The target is a DUF4352 domain-containing protein from Microbacterium. Its site is formed by loops that mix polar, charged and aromatic residues, and the binder was a 68-residue miniprotein. All structures and binding effects described here were computed, so experiments might show something different.

Target sequence: MKTAARGGAAIAALSVLFLAGCSAPADPAPTVTVTVTATPAAAAPSPTASAAAASALPLGEAKAFPDVTVTAHEFRPDSTPEPAPQPQTAGDRWASLDVEVCNTSSEQFTVSGNPWSLVAADNRTYSESSTGYDQFPQPRFAFGDQAVEAGMCRRGWITFVVNGDATINSIRYANTSGNIVRWTP

Starting binder: GRILLPLKDKNGNKMYILLNEDGEFAVIFKKSILDPSKEELEEELKKKGKRAEIEEDEEYYYIRLYKE

This is the structural model for those sequences.
């Protein structure tokens, strides 16, 4: 059985490519350091984040795409139940997001938490928790996949596990049709 | 799709896990959290009617689920 992601790491065989040149090395020539000053190519400050911010919506504002309208209504950056359960990694916390997806097409389609993610200020991203509890905010948005008939909406909470030191500064929806929108929490 | 597998945690709380049917590692889970044995976990996955593989090391289960 093949584990693609882990096989990819094994394919770090790329690094092996230059190991094949075995004997050569390299004398440590003292090359002077030609310090190439190359480089700073820096191209300009390319603030991708800036572009994302320009497209972000306030919570509660809907975004309409041709076949679907989506809304992030409320974000709880810490929805950890009291007294329990806690995330399995010490220091992590639960965070929860109330979302709504309306099917504005002429056919039923399926929704889930998969298109939804949280983005931290340091660009870490978080997807829906693979673990759930009845103590999470209710009602749930979807329990796995959920059919939504044409003209109908589904609304509810998605819960995420986030690192305890993460500051979430963007909520992102991106579906497989290429529709992308963000909200500022 | 995704399927939902109902379980209990070590403190008796009702919990569930979401598994993707894409053949990649879907869930990494600490053995100290789960109540059921590996054999019970395999049995619950078979009840869902899907082909599944469970790998493990000293601390974790790793679950892959396939559509076919």
């Amino acid at each position: 059985m093949k584990t693609a992601a882990r096989g990819g790491a094994a394919i770090a065989a790329l690094s092996v490519l230059f190991l094949a040149g075995c004997s050569a090395p390299a004398d440590p020539a003292p090359t002077v350091t030609v310090t190439v000053t190359a480089t700073p190519a820096a191209a300009a400050p390319s603030p991708t984040a800036s572009a994302a911010a320009a497209s972000a919506l306030p919570l509660g504002e809907a975004k309409a795409f041709p076949d679907v309208t989506v809304t992030a209504h409320e974000f709880r950056p810490d929805s950890t139940p009291e007294p329990a359960p806690q995330p399995q990694t010490a220091g992590d916390r639960w965070a929860s997001l109330d979302v709504e997806v309306c099917n504005t097409s002429s056919e039923q389609f399926t929704v889930s938490g998969n298109p939804w993610s949280l983005v931290a200020a340091d660009n870490r991203t978080y997807s829906e928790s693979s673990t759930g509890y009845d103590q999470f905010p209710q009602p749930r948005f979807a329990f796995g996949d959920q059919a939504v008939e044409a003209g109908m909406c589904r609304r509810g909470w998605i819960t995420f596990v986030v690192n305890g030191d993460a500051t979430i500064n963007s909520i992102r929806y991106a579906n497989t049709s290429g529709n992308i929108v963000r909200w500022t929490p | 799709g995704r399927i939902l597998l109902p379980l209990k945690d070590k403190n008796g709380n009702k919990m569930y896990i979401l598994l993707n049917e894409d053949g990649e590692f879907a869930v990494i889970f600490k053995k100290s959290i789960l109540d059921p044995s590996k054999e019970e976990l395999e049995e619950e996955l078979k009840k869902k009617g899907k082909r599944a593989e469970i790998e493990e090391d000293e601390e974790y289960y790793y679950i892959r689920l396939y559509k076919e």

In the starting model, the binder's second strand ran along target residues Ser130 to Asp134, with backbone hydrogen bonds from binder Tyr16 to target Gly132 and from binder Leu18 to target Ser130. The first strand reached target Asn114, Glu128 and Phe143, while the third strand and first helix met target Gln88. The starting design served as the first lead.

## Step 1: L4F

Where L4F was made, the binder's predicted affinity was preserved. Leu4, on the first strand, had rested against target Phe143, and phenylalanine did the same. Either hydrophobic side chain apparently sufficed to cover that ring, and the lead was left unchanged.

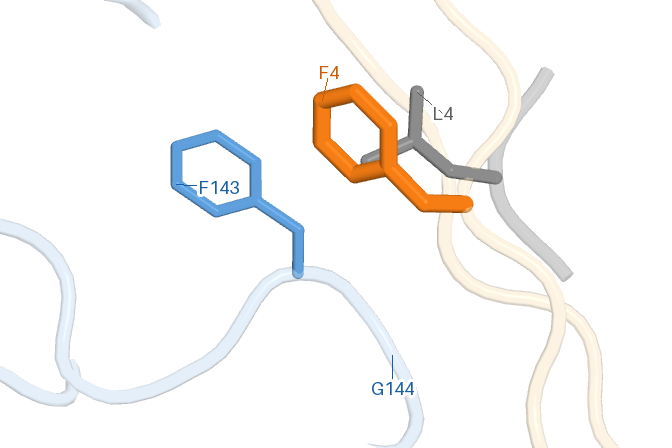
L4F beside target Phe143 and Gly144, with the old side chain in gray, the new one in orange and target residues in blue. Dashes in these pictures mark polar contacts in a single prediction; the text counts only contacts that most of the models share.

## Step 2: K14L + Y16F

Relative to the current lead, K14L + Y16F made a poorer predicted binder. On the second strand, Lys14 had formed a salt bridge with target Asp134, and Tyr16 had hydrogen-bonded to target Asp134 and Arg140. The variant could not be placed reliably on the target. Losing both a charge and a hydroxyl beside this polar patch was a plausible cause, though their shares could not be separated.

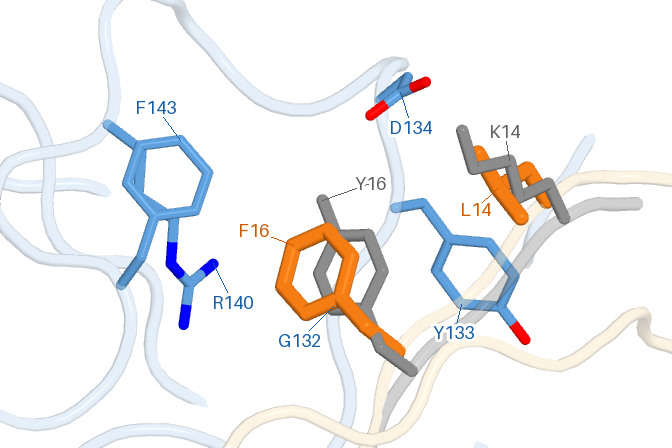
K14L + Y16F with target Gly132, Tyr133, Asp134, Arg140 and Phe143.

## Step 3: R2Q

Modelled affinity after R2Q stood level with that of the current lead, which was retained. Glutamine kept the first-strand arginine's hydrogen bond to target Asn114 and its contact with Gly144, but gave up the salt bridge to target Glu128. The binder shifted, and its backbone gained a hydrogen bond to target Asp145. The salt bridge therefore seemed dispensable, or else was compensated.

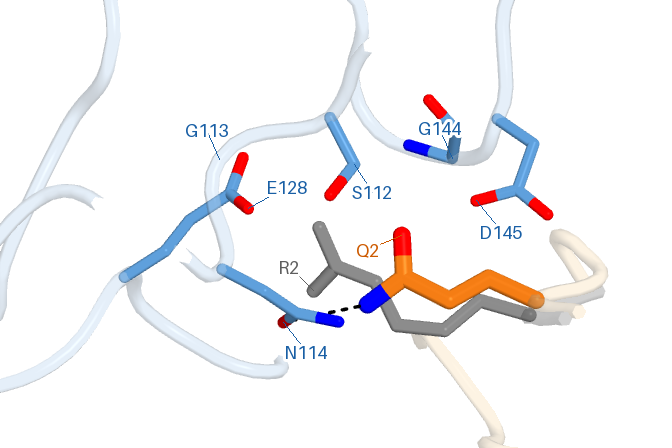
R2Q among target Asn114, Glu128, Gly144 and Asp145.

## Step 4: I28K

I28K, applied to this binder, yielded a much tighter predicted complex and became the current lead. Ile28, on the third strand, had no consistent target contact, and lysine only grazed target Gln88 as the binder changed position. Lysine may have suited the polar surroundings better, but the contacts did not explain so large a gain.

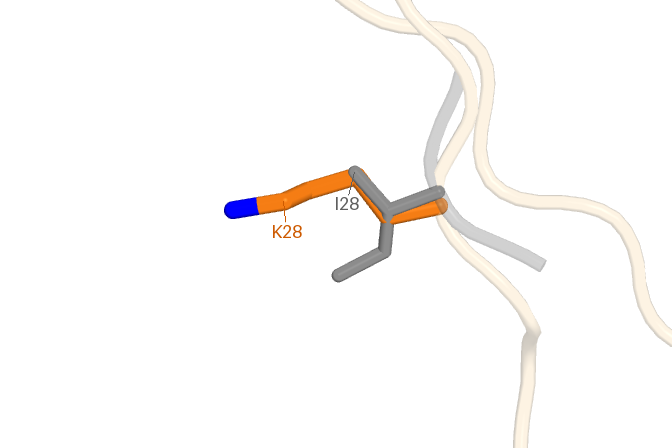
I28K, with the old binder laid onto the new pose and no target residue near enough to draw.

## Step 5: F25R

With F25R, predicted affinity climbed, and the substitution was carried forward alongside Lys28. Neither phenylalanine nor arginine at this loop position touched the target consistently, although the binder shifted again. Any benefit was presumably indirect.

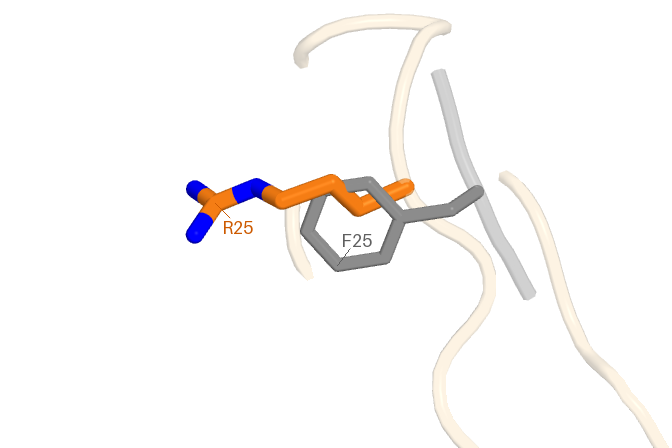
F25R, with no target residue near enough to draw.

## Step 6: F29W

Relative to the current lead, F29W was predicted to bind far more poorly. Phe29, on the third strand, had lain against target Ser130 and Thr131. Tryptophan exchanged that packing for a hydrogen bond to Thr131, and binder Leu18 lost contact with target Glu128. The larger ring probably fitted this surface badly.

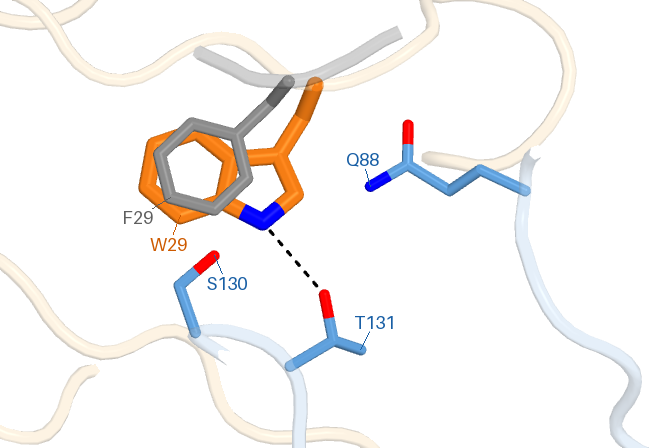
F29W near target Gln88, Ser130 and Thr131.

## Step 7: M15L + L18M

Computed affinity after M15L + L18M fell far below that of the current lead. Both second-strand positions kept their partners: target Thr131 and Tyr133 for position 15, and target Glu128 and Ser130 for position 18. Binder Tyr16, lying between them, lost its packing with target Tyr133 and Arg140. The pair may have disturbed the seating of the strand, but neither substitution could be blamed individually.

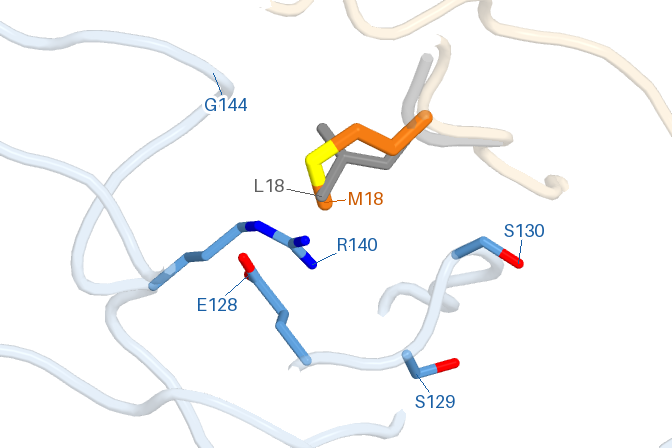
L18M with target Glu128, Ser129, Ser130, Arg140 and Gly144.

## Step 8: M15I

M15I yielded a looser binder in the model. Isoleucine still met target Thr131 and Tyr133, but binder Tyr16 again lost its packing with target Tyr133 and Arg140, and both Tyr16 and Leu18 now touched target Phe143. Methionine's flexible, unbranched chain may have let its neighbors settle more favorably than a branched one did.

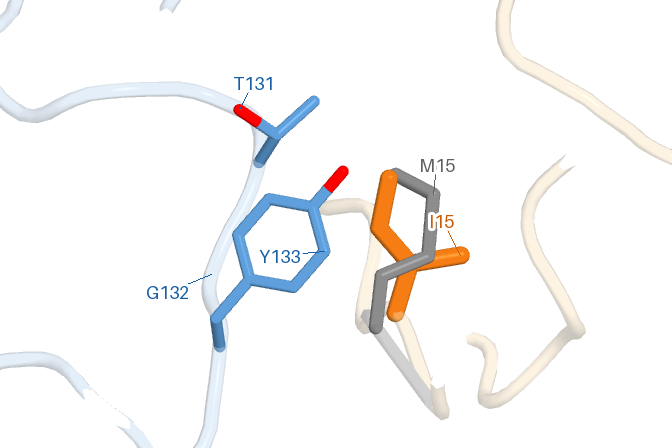
M15I against target Thr131, Gly132 and Tyr133.

## Step 9: R2W + Y16F

Where R2W + Y16F was introduced, predicted affinity slipped. Tryptophan stayed beside target Gly144 and paired its backbone with Asp145, but lacked arginine's links to target Asn114 and Glu128. Phe16 kept the tyrosine's packing and backbone bond while losing the hydrogen bond to target Arg140. Either loss of polar bonding could have contributed.

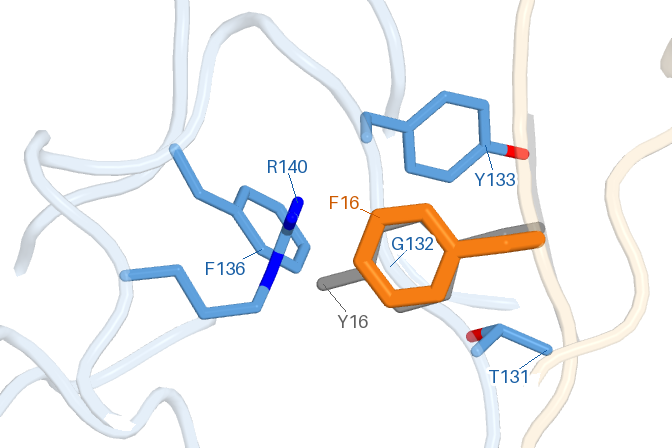
Y16F with target Thr131, Gly132, Tyr133, Phe136 and Arg140.

## Step 10: K30T

Compared with the current lead, K30T gave a poorer predicted binder. Lys30, on the third strand, had touched target Gln88 and hydrogen-bonded to its backbone. Threonine retained the contact and the bond from its own backbone, but no longer bonded to the backbone of Gln88, forming a different hydrogen bond with that residue. Lysine's longer reach may have mattered.

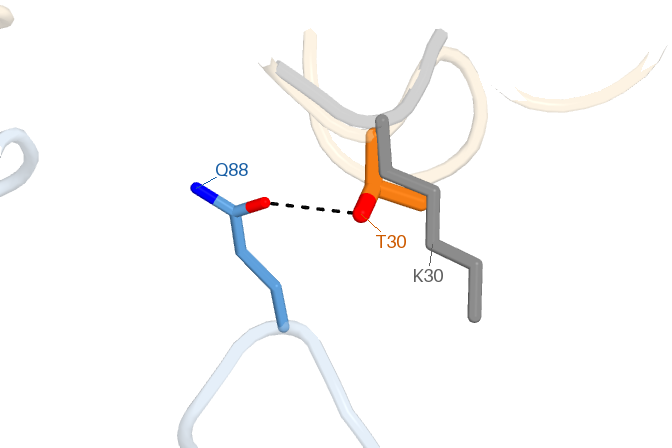
K30T beside target Gln88.

## Step 11: D9E

Expected affinity after D9E stood below that of the current lead. Like the first-strand aspartate it replaced, glutamate hydrogen-bonded to target Tyr133, and it added some packing there. The contacts thus offered no explanation for the decline.

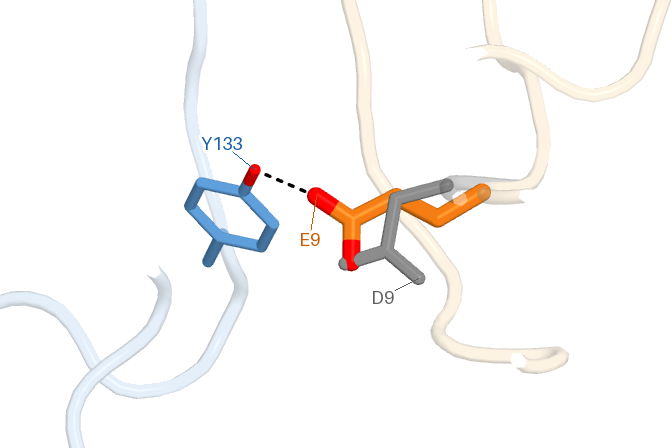
D9E beside target Tyr133.

## Step 12: F29Q

F29Q yielded a far looser predicted binder, and the model found no dependable arrangement for the complex. A flexible amide had replaced the ring that covered target Ser130 and Thr131. Together with the tryptophan result, this suggested that the position needed a flat side chain of suitable size.

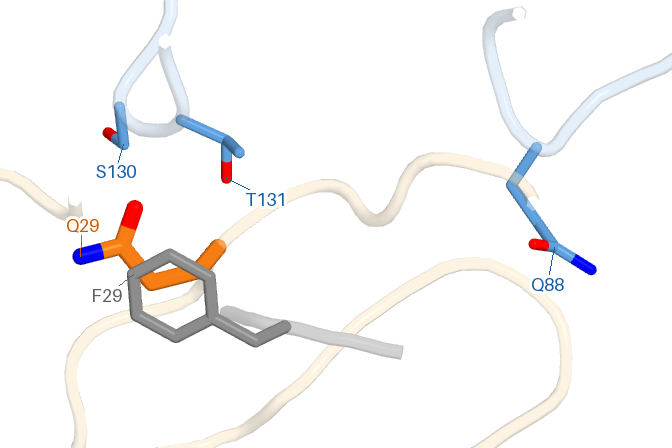
F29Q with target Gln88, Ser130 and Thr131.

## Step 13: L18I

With L18I, modelled affinity was preserved, and the lead kept its leucine. Isoleucine maintained the backbone hydrogen bond to target Ser130 and the contact with Glu128, though it no longer packed against Ser130. An aliphatic side chain of the same size appeared adequate.

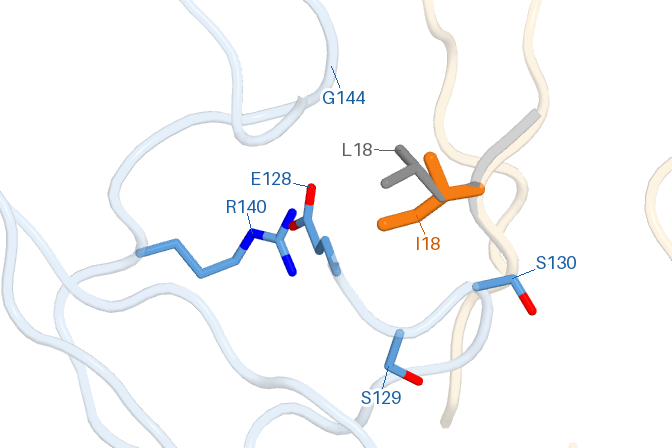
L18I near target Glu128, Ser129, Ser130 and Arg140.

## Step 14: L18F

Relative to the current lead, L18F was a poorer binder by prediction. The backbone bond to target Ser130 survived, but the ring touched target Arg140 in place of Glu128. Binder Tyr16 lost its own packing with Arg140, while gaining a hydrogen bond to target Asp134. The bulkier residue may have crowded its neighbor.

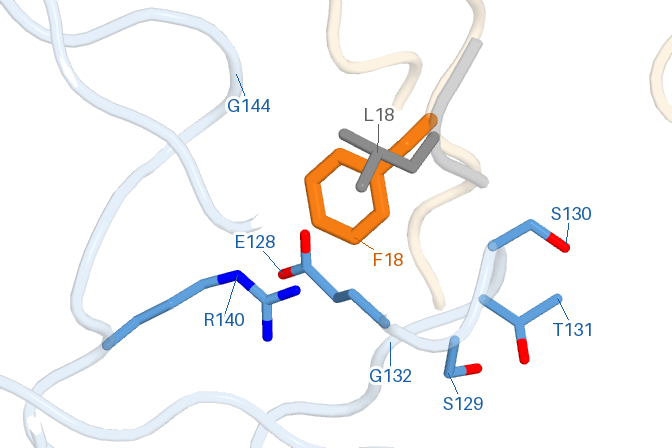
L18F among target Glu128, Ser130, Gly132 and Arg140.

## Step 15: M15L + K28I

Predicted affinity after M15L + K28I lay far below that of the current lead. Leu15 still contacted target Thr131 and Tyr133, and the restored Ile28 made a backbone hydrogen bond to target Gln88. Despite new polar contacts elsewhere, binder Tyr16 lost packing with target Gly132 and Tyr133. The result agreed with the earlier preferences for Met15 and Lys28, without showing which mattered more.

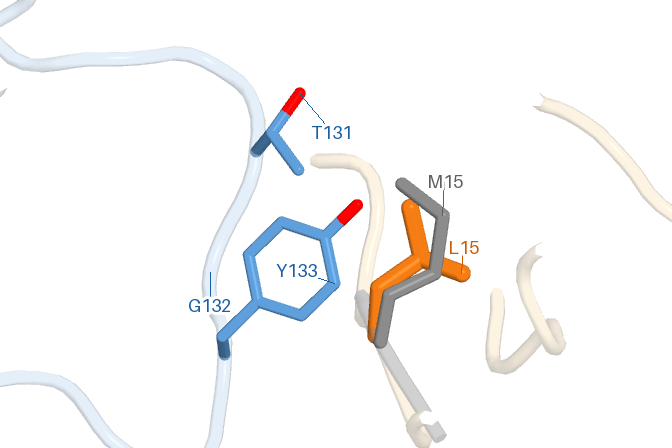
M15L against target Thr131, Gly132 and Tyr133.

## Step 16: R2F + F29L

R2F + F29L, applied together, yielded a looser computed complex. Phe2 lay against target Ser112, Asn114 and Gly144, but could not reproduce arginine's side-chain hydrogen bond or salt bridge. Leu29 only brushed target Gln88 and Thr131, where phenylalanine had packed against Ser130 and Thr131. Either change might have been responsible.

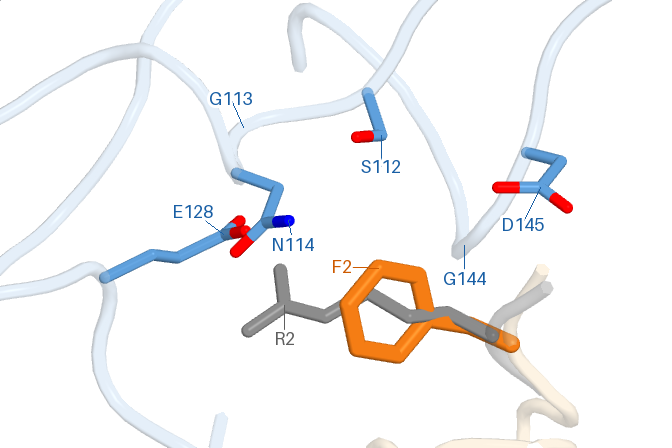
R2F among target Ser112, Asn114, Glu128, Gly144 and Asp145.

## Step 17: F29Y + S37Y

Where F29Y + S37Y was made, predicted affinity climbed, and the pair entered the current lead. Tyr29 preserved the ring's packing with target Ser130 and Thr131 and added a hydrogen bond to the Ser130 backbone. Binder Lys14 and Tyr16 also regained their bonds to target Asp134. Position 37, in the first helix, had no lasting target contact before or after. The new hydroxyl at position 29 was the more obvious explanation, but it was never tested alone.

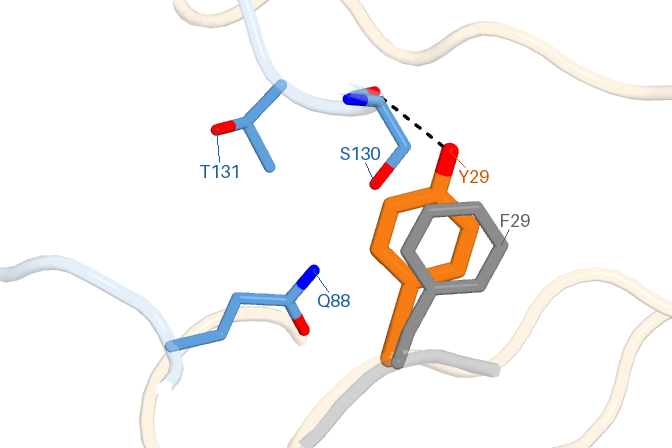
F29Y with target Gln88, Ser130 and Thr131.

## Step 18: K28E + Y29H

Relative to the current lead, K28E + Y29H made a far poorer predicted binder. Glu28 reversed the charge and only grazed target Ser130. The smaller His29 hydrogen-bonded to Ser130 but lost contact with target Thr131. The binder shifted, and its Lys30 and Ile33 parted from target Gln88. Charge reversal, reduced packing or both could have caused the loss.

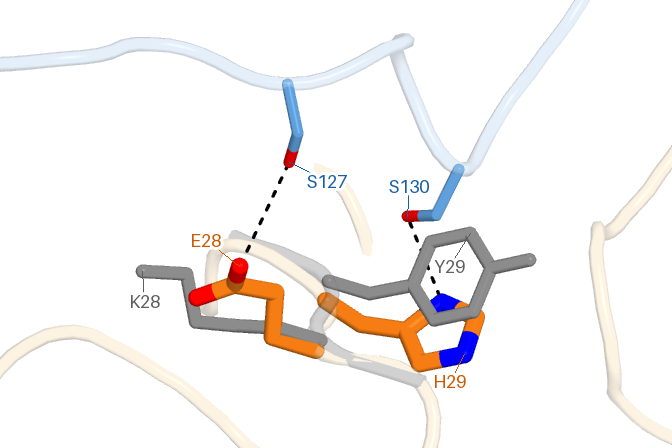
K28E + Y29H near target Ser127 and Ser130, with the old binder laid onto the new pose.

## The resulting design

The best design came from step 17 and carried F25R + I28K + F29Y + S37Y. It was predicted to bind far better than the starting binder, with a confidently modelled interface.

Final binder: GRILLPLKDKNGNKMYILLNEDGERAVKYKKSILDPYKEELEEELKKKGKRAEIEEDEEYYYIRLYKE

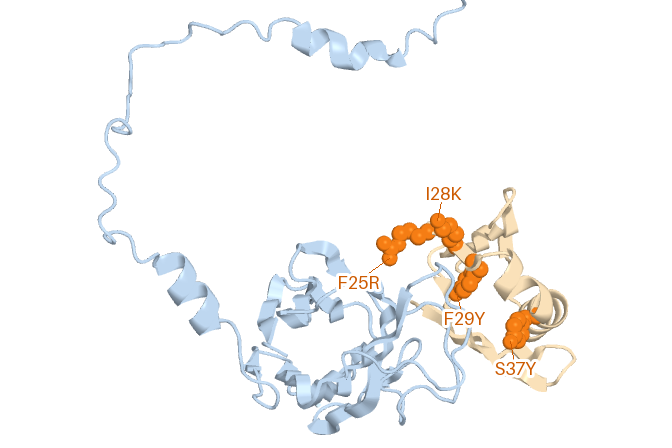
The final complex, with the target in pale blue, the binder in pale orange and side chains that differ from the start as orange spheres.

## What the target wanted

The predictions favored a binder strand held to target Ser130 and Gly132 by backbone hydrogen bonds. Along it, they favored flexible methionine at position 15 and leucine or isoleucine at 18, disfavoring isoleucine at 15 and phenylalanine at 18. Lys14 and Tyr16 supplied polar partners for target Asp134, although they were only ever replaced in combinations.

Over target Ser130 and Thr131, binder position 29 did best with a six-membered aromatic ring, with tyrosine able to add a hydrogen bond. Tryptophan and glutamine were strongly disfavored there. Position 2 accepted arginine or glutamine as a partner for target Asn114, and position 4 accepted leucine or phenylalanine against target Phe143. Lys30 was preferred to threonine beside target Gln88, and Asp9 to glutamate beside target Tyr133.

Finally, the predictions favored lysine at 28 and arginine at 25 over the original hydrophobic residues, even though both had little or no direct contact with the target.